Side-chain swaps in a minibinder against a bacterial ECF sigma subunit

Target, an RNA polymerase ECF family sigma subunit: MGHQDQDDSRWALLMTAAQNGDQNSYTRLLREITPLLRRAARRGWPSGSSADIEDIVQETLLTVHAVRHTYDPGRAFHPWLLTLLQRRTVDAVRRRTRTNRREIAMDTLDVTFTAEATNNLYDSADHETLHKAIAMLPPGQQQAIELLKQKEMSLKEASAATGTSIAALKVATHRALKTLRARLTAAK

Starting binder, 67 residues: GINVFEAFAFIEIAKLAIRIAEKSLKEAIENGDDEEEIEFYRSMREELKEALKELKKILNELLEEDQ

Co-folded model of the target and the binder:
Amino acid sequence: MGHQDQDDSRWALLMTAAQNGDQNSYTRLLREITPLLRRAARRGWPSGSSADIEDIVQETLLTVHAVRHTYDPGRAFHPWLLTLLQRRTVDAVRRRTRTNRREIAMDTLDVTFTAEATNNLYDSADHETLHKAIAMLPPGQQQAIELLKQKEMSLKEASAATGTSIAALKVATHRALKTLRARLTAAK
Amino acid sequence: GINVFEAFAFIEIAKLAIRIAEKSLKEAIENGDDEEEIEFYRSMREELKEALKELKKILNELLEEDQ
């Protein structure tokens, strides 16, 4: 019986409270697990740079957030968390091995690796926050972003589906990207 | 400042915007669009990546603060 068993029980209670809407419990949970994730990521990749380890930790936290409502309160929290971390660590190691000669292909792999995670993100409770942010765009820009969220839809396909010209979709996409960039820069 | 939930949301928006810019860039290159169109998406991708880097820094700072 070690501190890990007591921590696991506390983290499970914090996550359960978070699933029931307690935002302070969620923030506390994330703060408590962040150093654990950092230590575990280092153990999984001893030779990784500090930037590599930090990236794994942040990607794991993003995954926890995306799938937070799928955690089963009847199951141990620590193994669930470490499964997510282990997957991110393996992905990062494989990307580092390939990335030195395939920078653009990394973006392609992100699409492949996130197919299920992207679907989970769009199915999760966090969809409300993402939709609220998109809703701040003018309607034409909202439409462009929503159509292009579908990873397989080209501008030609979007044009055929909506009757909007390819030229108009290009203009709307340009404007939407400019608006999102401005919003993200102002978020500080 | 933004809270943890807002930071996650902005990070997801930035990642989405980067994916769209990258897809648009690849399509512009494949379609042989002019250099101004290609450079727009290339420049946008880089600016969005920098914004994402700053948002991740903000998230890290929020998770390292004592309450």

The site was largely helical, and the binder's two helices bridged two parts of it. One lay between target Gln23 and Arg68, and the other ran from Thr129 to the C-terminal end. All structures and outcomes described here were computed rather than measured. Each variant was made from the running best and compared with it.

With Leu48Glu in place, the binder was predicted to match the running best. Leu48, in the second helix, had packed against target Arg181. Glutamate formed a salt bridge with that arginine and reached target Leu177, apparently a fair exchange. Leucine was retained.

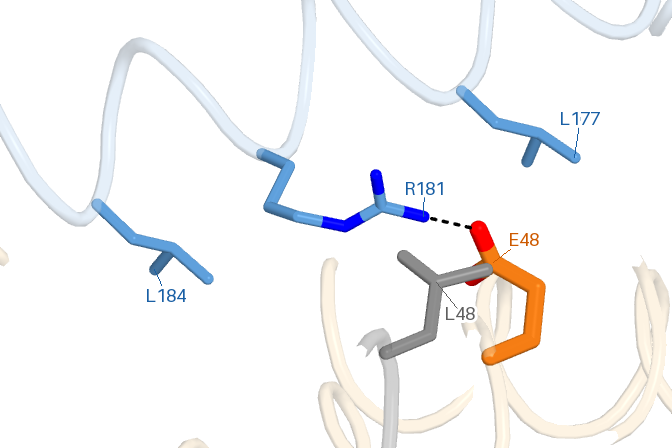
Leu48Glu beside target Leu177, Arg181 and Leu184, with the old side chain gray, the new one orange and target residues blue. These views use one predicted model apiece and draw its polar contacts as dashes; the text counts only contacts that most of the models share.

Leu63Glu sharply diminished predicted affinity and was rejected. Leu63, near the end of the second helix, had rested on target Leu30 and Arg31. The variant could not be placed reliably, but a charge probably suited the greasy surface of target Leu30 poorly, even with an arginine nearby.

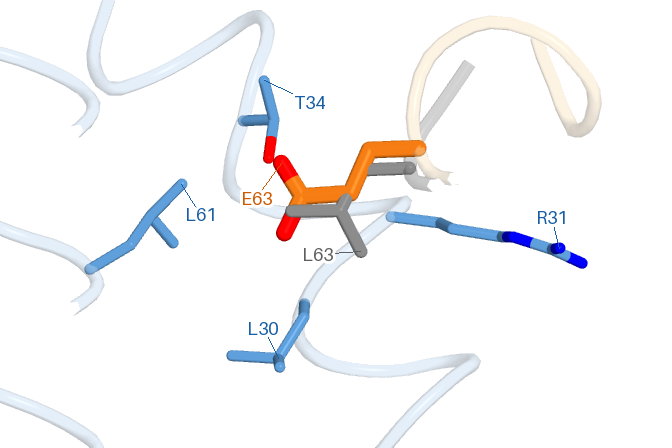
Leu63Glu laid onto the earlier pose, with target Leu30, Arg31, Thr34 and Leu61.

The variant combining Ile11Gly, Glu27Arg, Tyr41Glu and Gln67Arg was modelled as a far worse binder, with no dependable pose, and was dropped. Ile11 had contacted target Leu62, Glu27 target Ser154, Tyr41 target His174 and Leu177, and Gln67 target Arg31. Glycine removes hydrophobic surface and can destabilize a helix, but no single swap could be blamed.

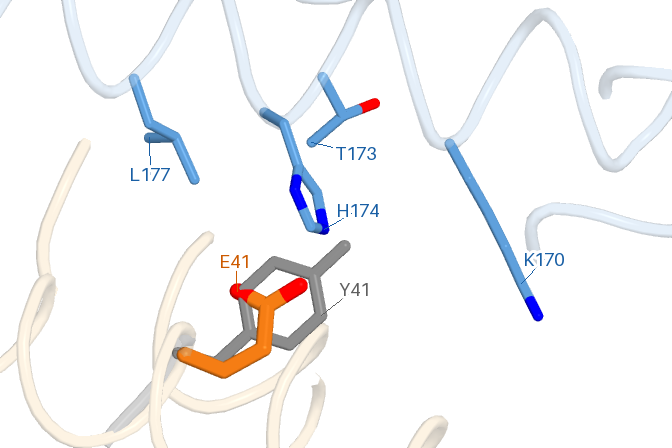
Tyr41Glu laid onto the earlier pose, with target Lys170, Thr173, His174 and Leu177.

For Asn60Arg, predicted binding improved. Asn60, in the second helix, had only grazed target Arg38, Glu54 and Gln58. The longer, positive arginine formed a salt bridge with target Glu54, which seemingly outweighed its closeness to the like charge of target Arg38. This variant became the running best.

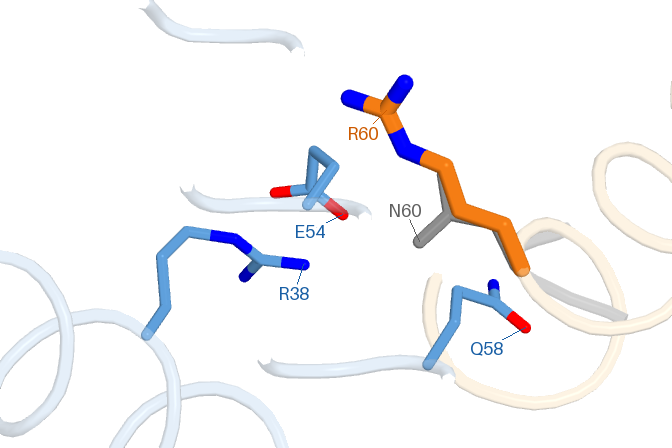
Asn60Arg with target Arg38, Glu54 and Gln58.

The variant carrying Ala14Glu, Leu16Ile, Phe40Val and Glu47Arg appeared a much weaker binder in the model and was discarded. The pose shifted, and Glu14 paired with target Arg181, whereas alanine had sat against target Leu184. The other three positions lost their steady contacts: position 16 with target Leu130 and Lys149, position 40 with His174 and Lys178, and position 47 with Arg181. Lost packing and rearranged charges may both have contributed.

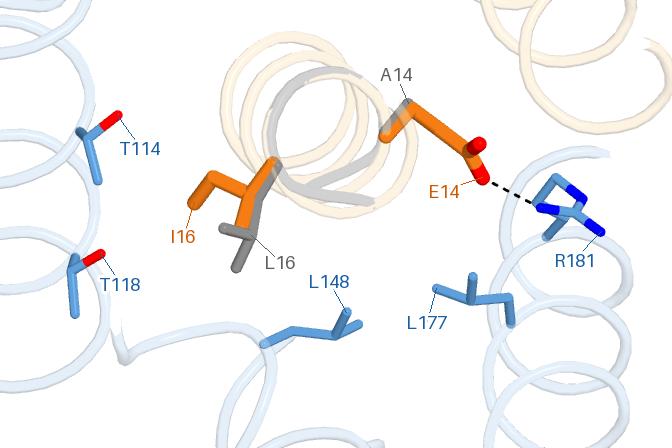
Leu16Ile and Ala14Glu, with the old binder laid onto the new pose, among target Thr114, Thr118, Leu148, Leu177 and Arg181.

With Ala9Val, Ala21Gly, Glu47Arg and Asp66Val, the binder was predicted to underperform the running best, which stayed in place. Positions 9, 21 and 66 had little or no target contact before or after. Arg47 still lay against target Arg181, but a salt bridge had become a meeting of like charges. That was a plausible cause, although glycine may also have loosened the first helix.

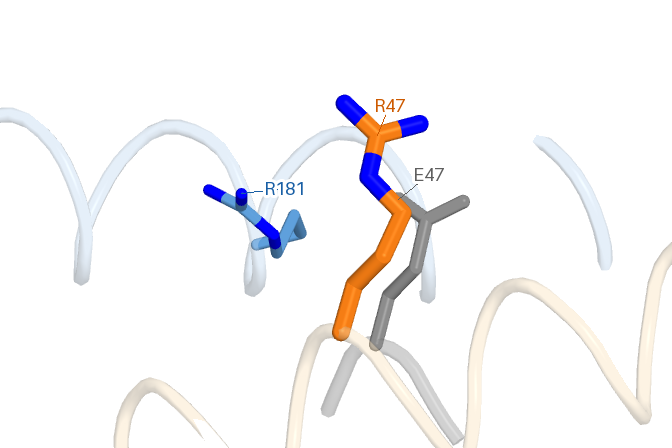
Glu47Arg with target Arg181.

Predicted affinity fell steeply with Phe8Tyr, so phenylalanine was kept. Phe8, in the first helix, had occupied a pocket formed by target Tyr26, Leu30, Leu61, Leu62 and His65. Tyrosine kept these contacts except that with Tyr26, and hydrogen-bonded to the backbone of target Leu61. The bond perhaps failed to repay burial of a hydroxyl among leucines. Distant contacts, including the salt bridge from binder Asp33 to target Lys170, also disappeared.

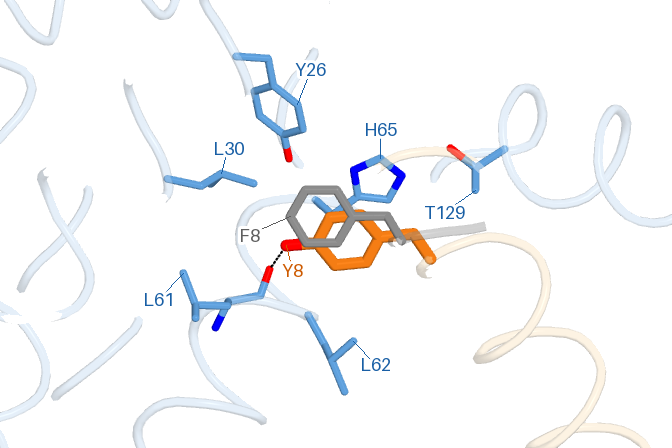
Phe8Tyr among target Tyr26, Leu30, Leu61, Leu62, His65 and Thr129.

The Glu65Met variant was computed to be a better binder and became the running best. Glu65, in the C-terminal tail, had held no steady target contact in the preceding design, and methionine merely brushed target Arg31. The contacts did not explain the gain.

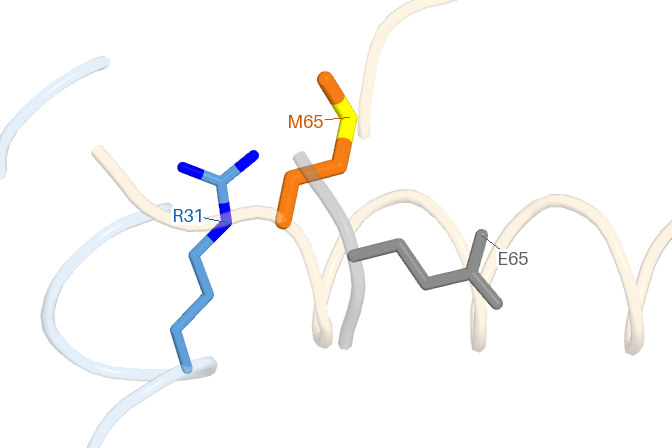
Glu65Met with target Arg31.

For Leu16Phe, predicted binding deteriorated greatly, and the swap was not adopted. Leu16, in the first helix, had lightly touched target Ile145, Lys149 and Glu152. The ring settled against the latter two, while binder Ile13 and Ala14 lost target Leu184 and binder Phe10 lost target Ala187. In this background, the bulkier side chain may have nudged the helix out of position.

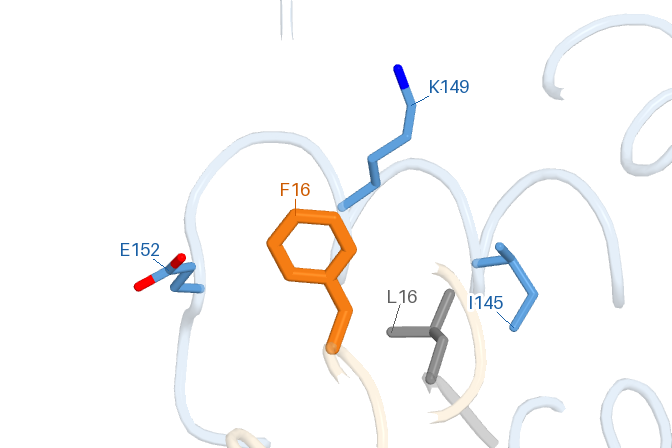
Leu16Phe with target Ile145, Lys149 and Glu152.

The Leu55His variant appeared no different as a binder in the model, and leucine stayed. Leu55, in the second helix, had only skimmed target Leu184 and Ala187. Histidine added a hydrogen bond to the Leu184 backbone, while binder Ile58 lost contact with target Lys188. These small changes may have cancelled.

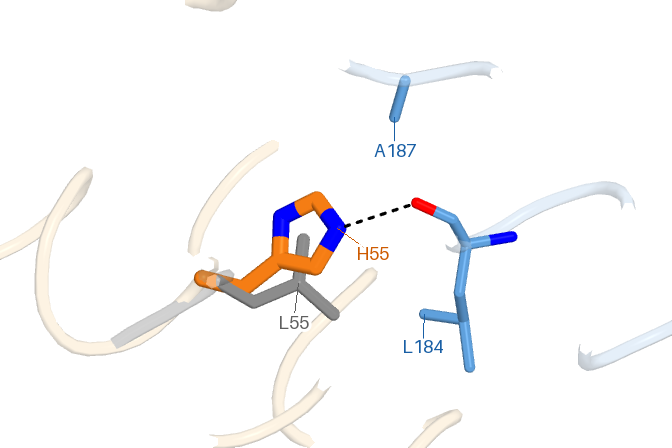
Leu55His with target Leu184 and Ala187.

With Phe8Ala, Ala14Leu, Glu37Ser and Glu47His, the binder was predicted to fall far short of the running best and was set aside. No reliable pose emerged. The swaps removed the ring from the target Leu30 pocket, added bulk against target Leu184, and replaced the glutamates that had bonded to target His174 and Arg181. Emptying the pocket was a likely contributor, given its sensitivity to tyrosine, but was not tested alone.

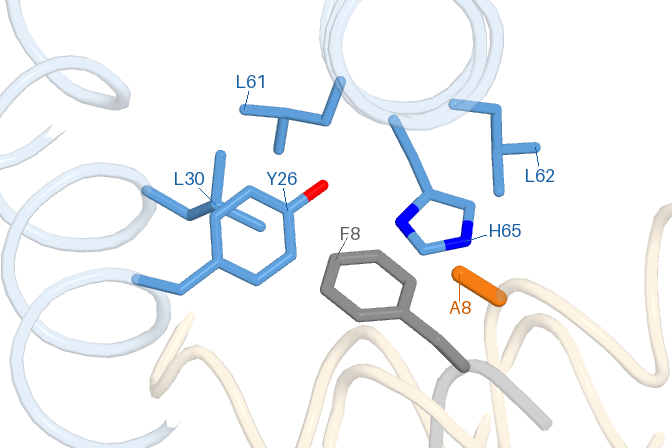
Phe8Ala with target Tyr26, Leu30, Leu61, Leu62 and His65.

Together, Phe10Tyr, Glu12Ile, Leu16Phe and Gln67Asn improved predicted affinity, and all were carried forward. Tyr10 kept the contacts with target Leu184 and Ala187, while Asn67 drew back from target Arg31. Ile12 packed against target Thr129 and Leu130, which glutamate had scarcely reached. Phe16 now lay against target Leu130, Ile145 and Lys149. Since Leu16Phe alone had fared poorly, its effect seemed to depend on its neighbors, perhaps through a hydrophobic patch shared with Ile12. No swap could be credited individually.

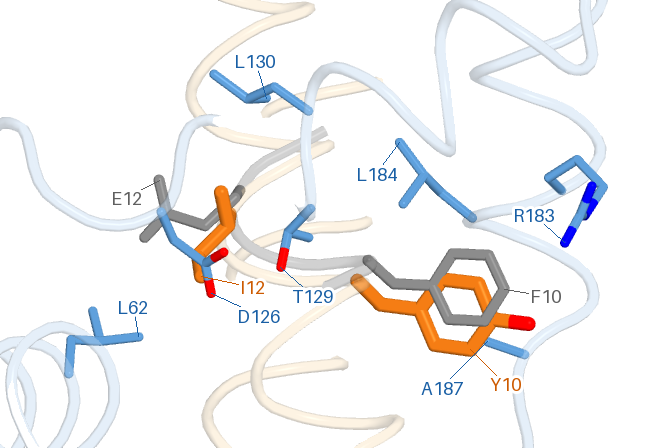
Phe10Tyr and Glu12Ile with target Leu62, Asp126, Thr129, Leu130, Arg183, Leu184 and Ala187.

The Tyr41Glu variant was modelled as a worse binder, so tyrosine remained. Its ring, in the second helix, had covered target His174 and Leu177. Glutamate stayed against His174 and hydrogen-bonded to it but lost Leu177, suggesting that nonpolar coverage mattered more here than the added bond.

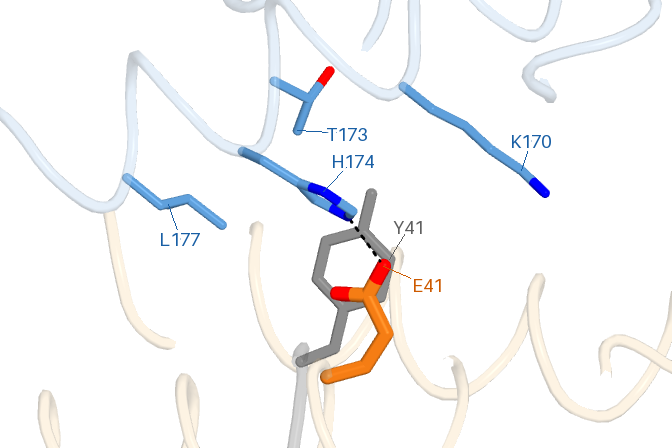
Tyr41Glu with target Lys170, Thr173, His174 and Leu177.

For Asp33Lys, Phe40Asp, Leu62Tyr and Glu64Gln together, predicted binding deteriorated severely, and none was kept. Lys33 and Gln64 gave up salt bridges to target Lys170 and Arg38, respectively. Asp40 hardly reached target His174, whereas phenylalanine had covered both His174 and Lys178. Tyr62 kept a backbone hydrogen bond to target Arg31 and gained target Thr27, which seemingly could not offset the combined losses.

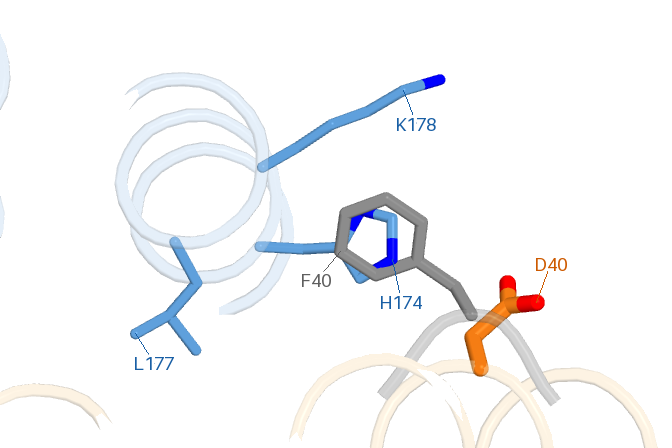
Phe40Asp with target His174, Leu177 and Lys178.

The variant with Ile12Ala, Phe16Leu, Ser24Ala and Glu37Asp appeared a weaker binder in the model and was not retained. Ala12 lost target Thr129 and only grazed Leu130. Leu16 kept target Lys149 but exchanged Leu130 and Ile145 for Ile134. Ala24 lost a slight contact with target Thr173, and the shorter Asp37 no longer hydrogen-bonded to target His174. The result was consistent with a benefit from covering target Leu130, without isolating it.

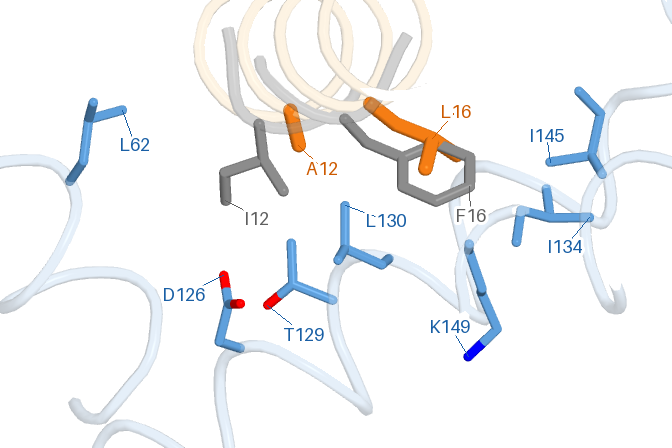
Phe16Leu and Ile12Ala with target Leu62, Asp126, Thr129, Leu130, Ile134, Ile145 and Lys149.

The best design overall carried Phe10Tyr, Glu12Ile, Leu16Phe, Asn60Arg, Glu65Met and Gln67Asn. It had a confidently modelled interface and was predicted to bind far better than the start.

Final binder: GINVFEAFAYIIIAKFAIRIAEKSLKEAIENGDDEEEIEFYRSMREELKEALKELKKILRELLEMDN

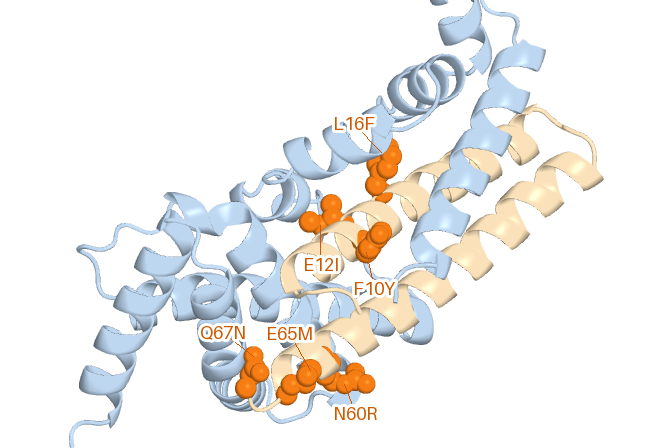
The final complex, with the target pale blue, the binder pale orange and side chains that differ from the start as orange spheres.

For this target, the predictions favored nonpolar anchors on both parts of the site. The clearest were binder Phe8 in the leucine-lined pocket, Leu63 against target Leu30, and Tyr41 over target His174 and Leu177. Binder Ile12 and Phe16 were favored together near target Leu130, and Phe40 near target His174, although that evidence came from combined swaps.

The predictions also favored complementary charges: arginine at binder position 60 for target Glu54 and, less certainly, acids at 33, 47 and 64 for target Lys170, Arg181 and Arg38. Methionine at 65 was preferred for unclear reasons, while positions 48 and 55 each tolerated a polar replacement. The changes to avoid were a hydroxyl on the ring at 8, glutamate at 41 or 63, phenylalanine at 16 without its accompanying swaps, and probably arginine at 47.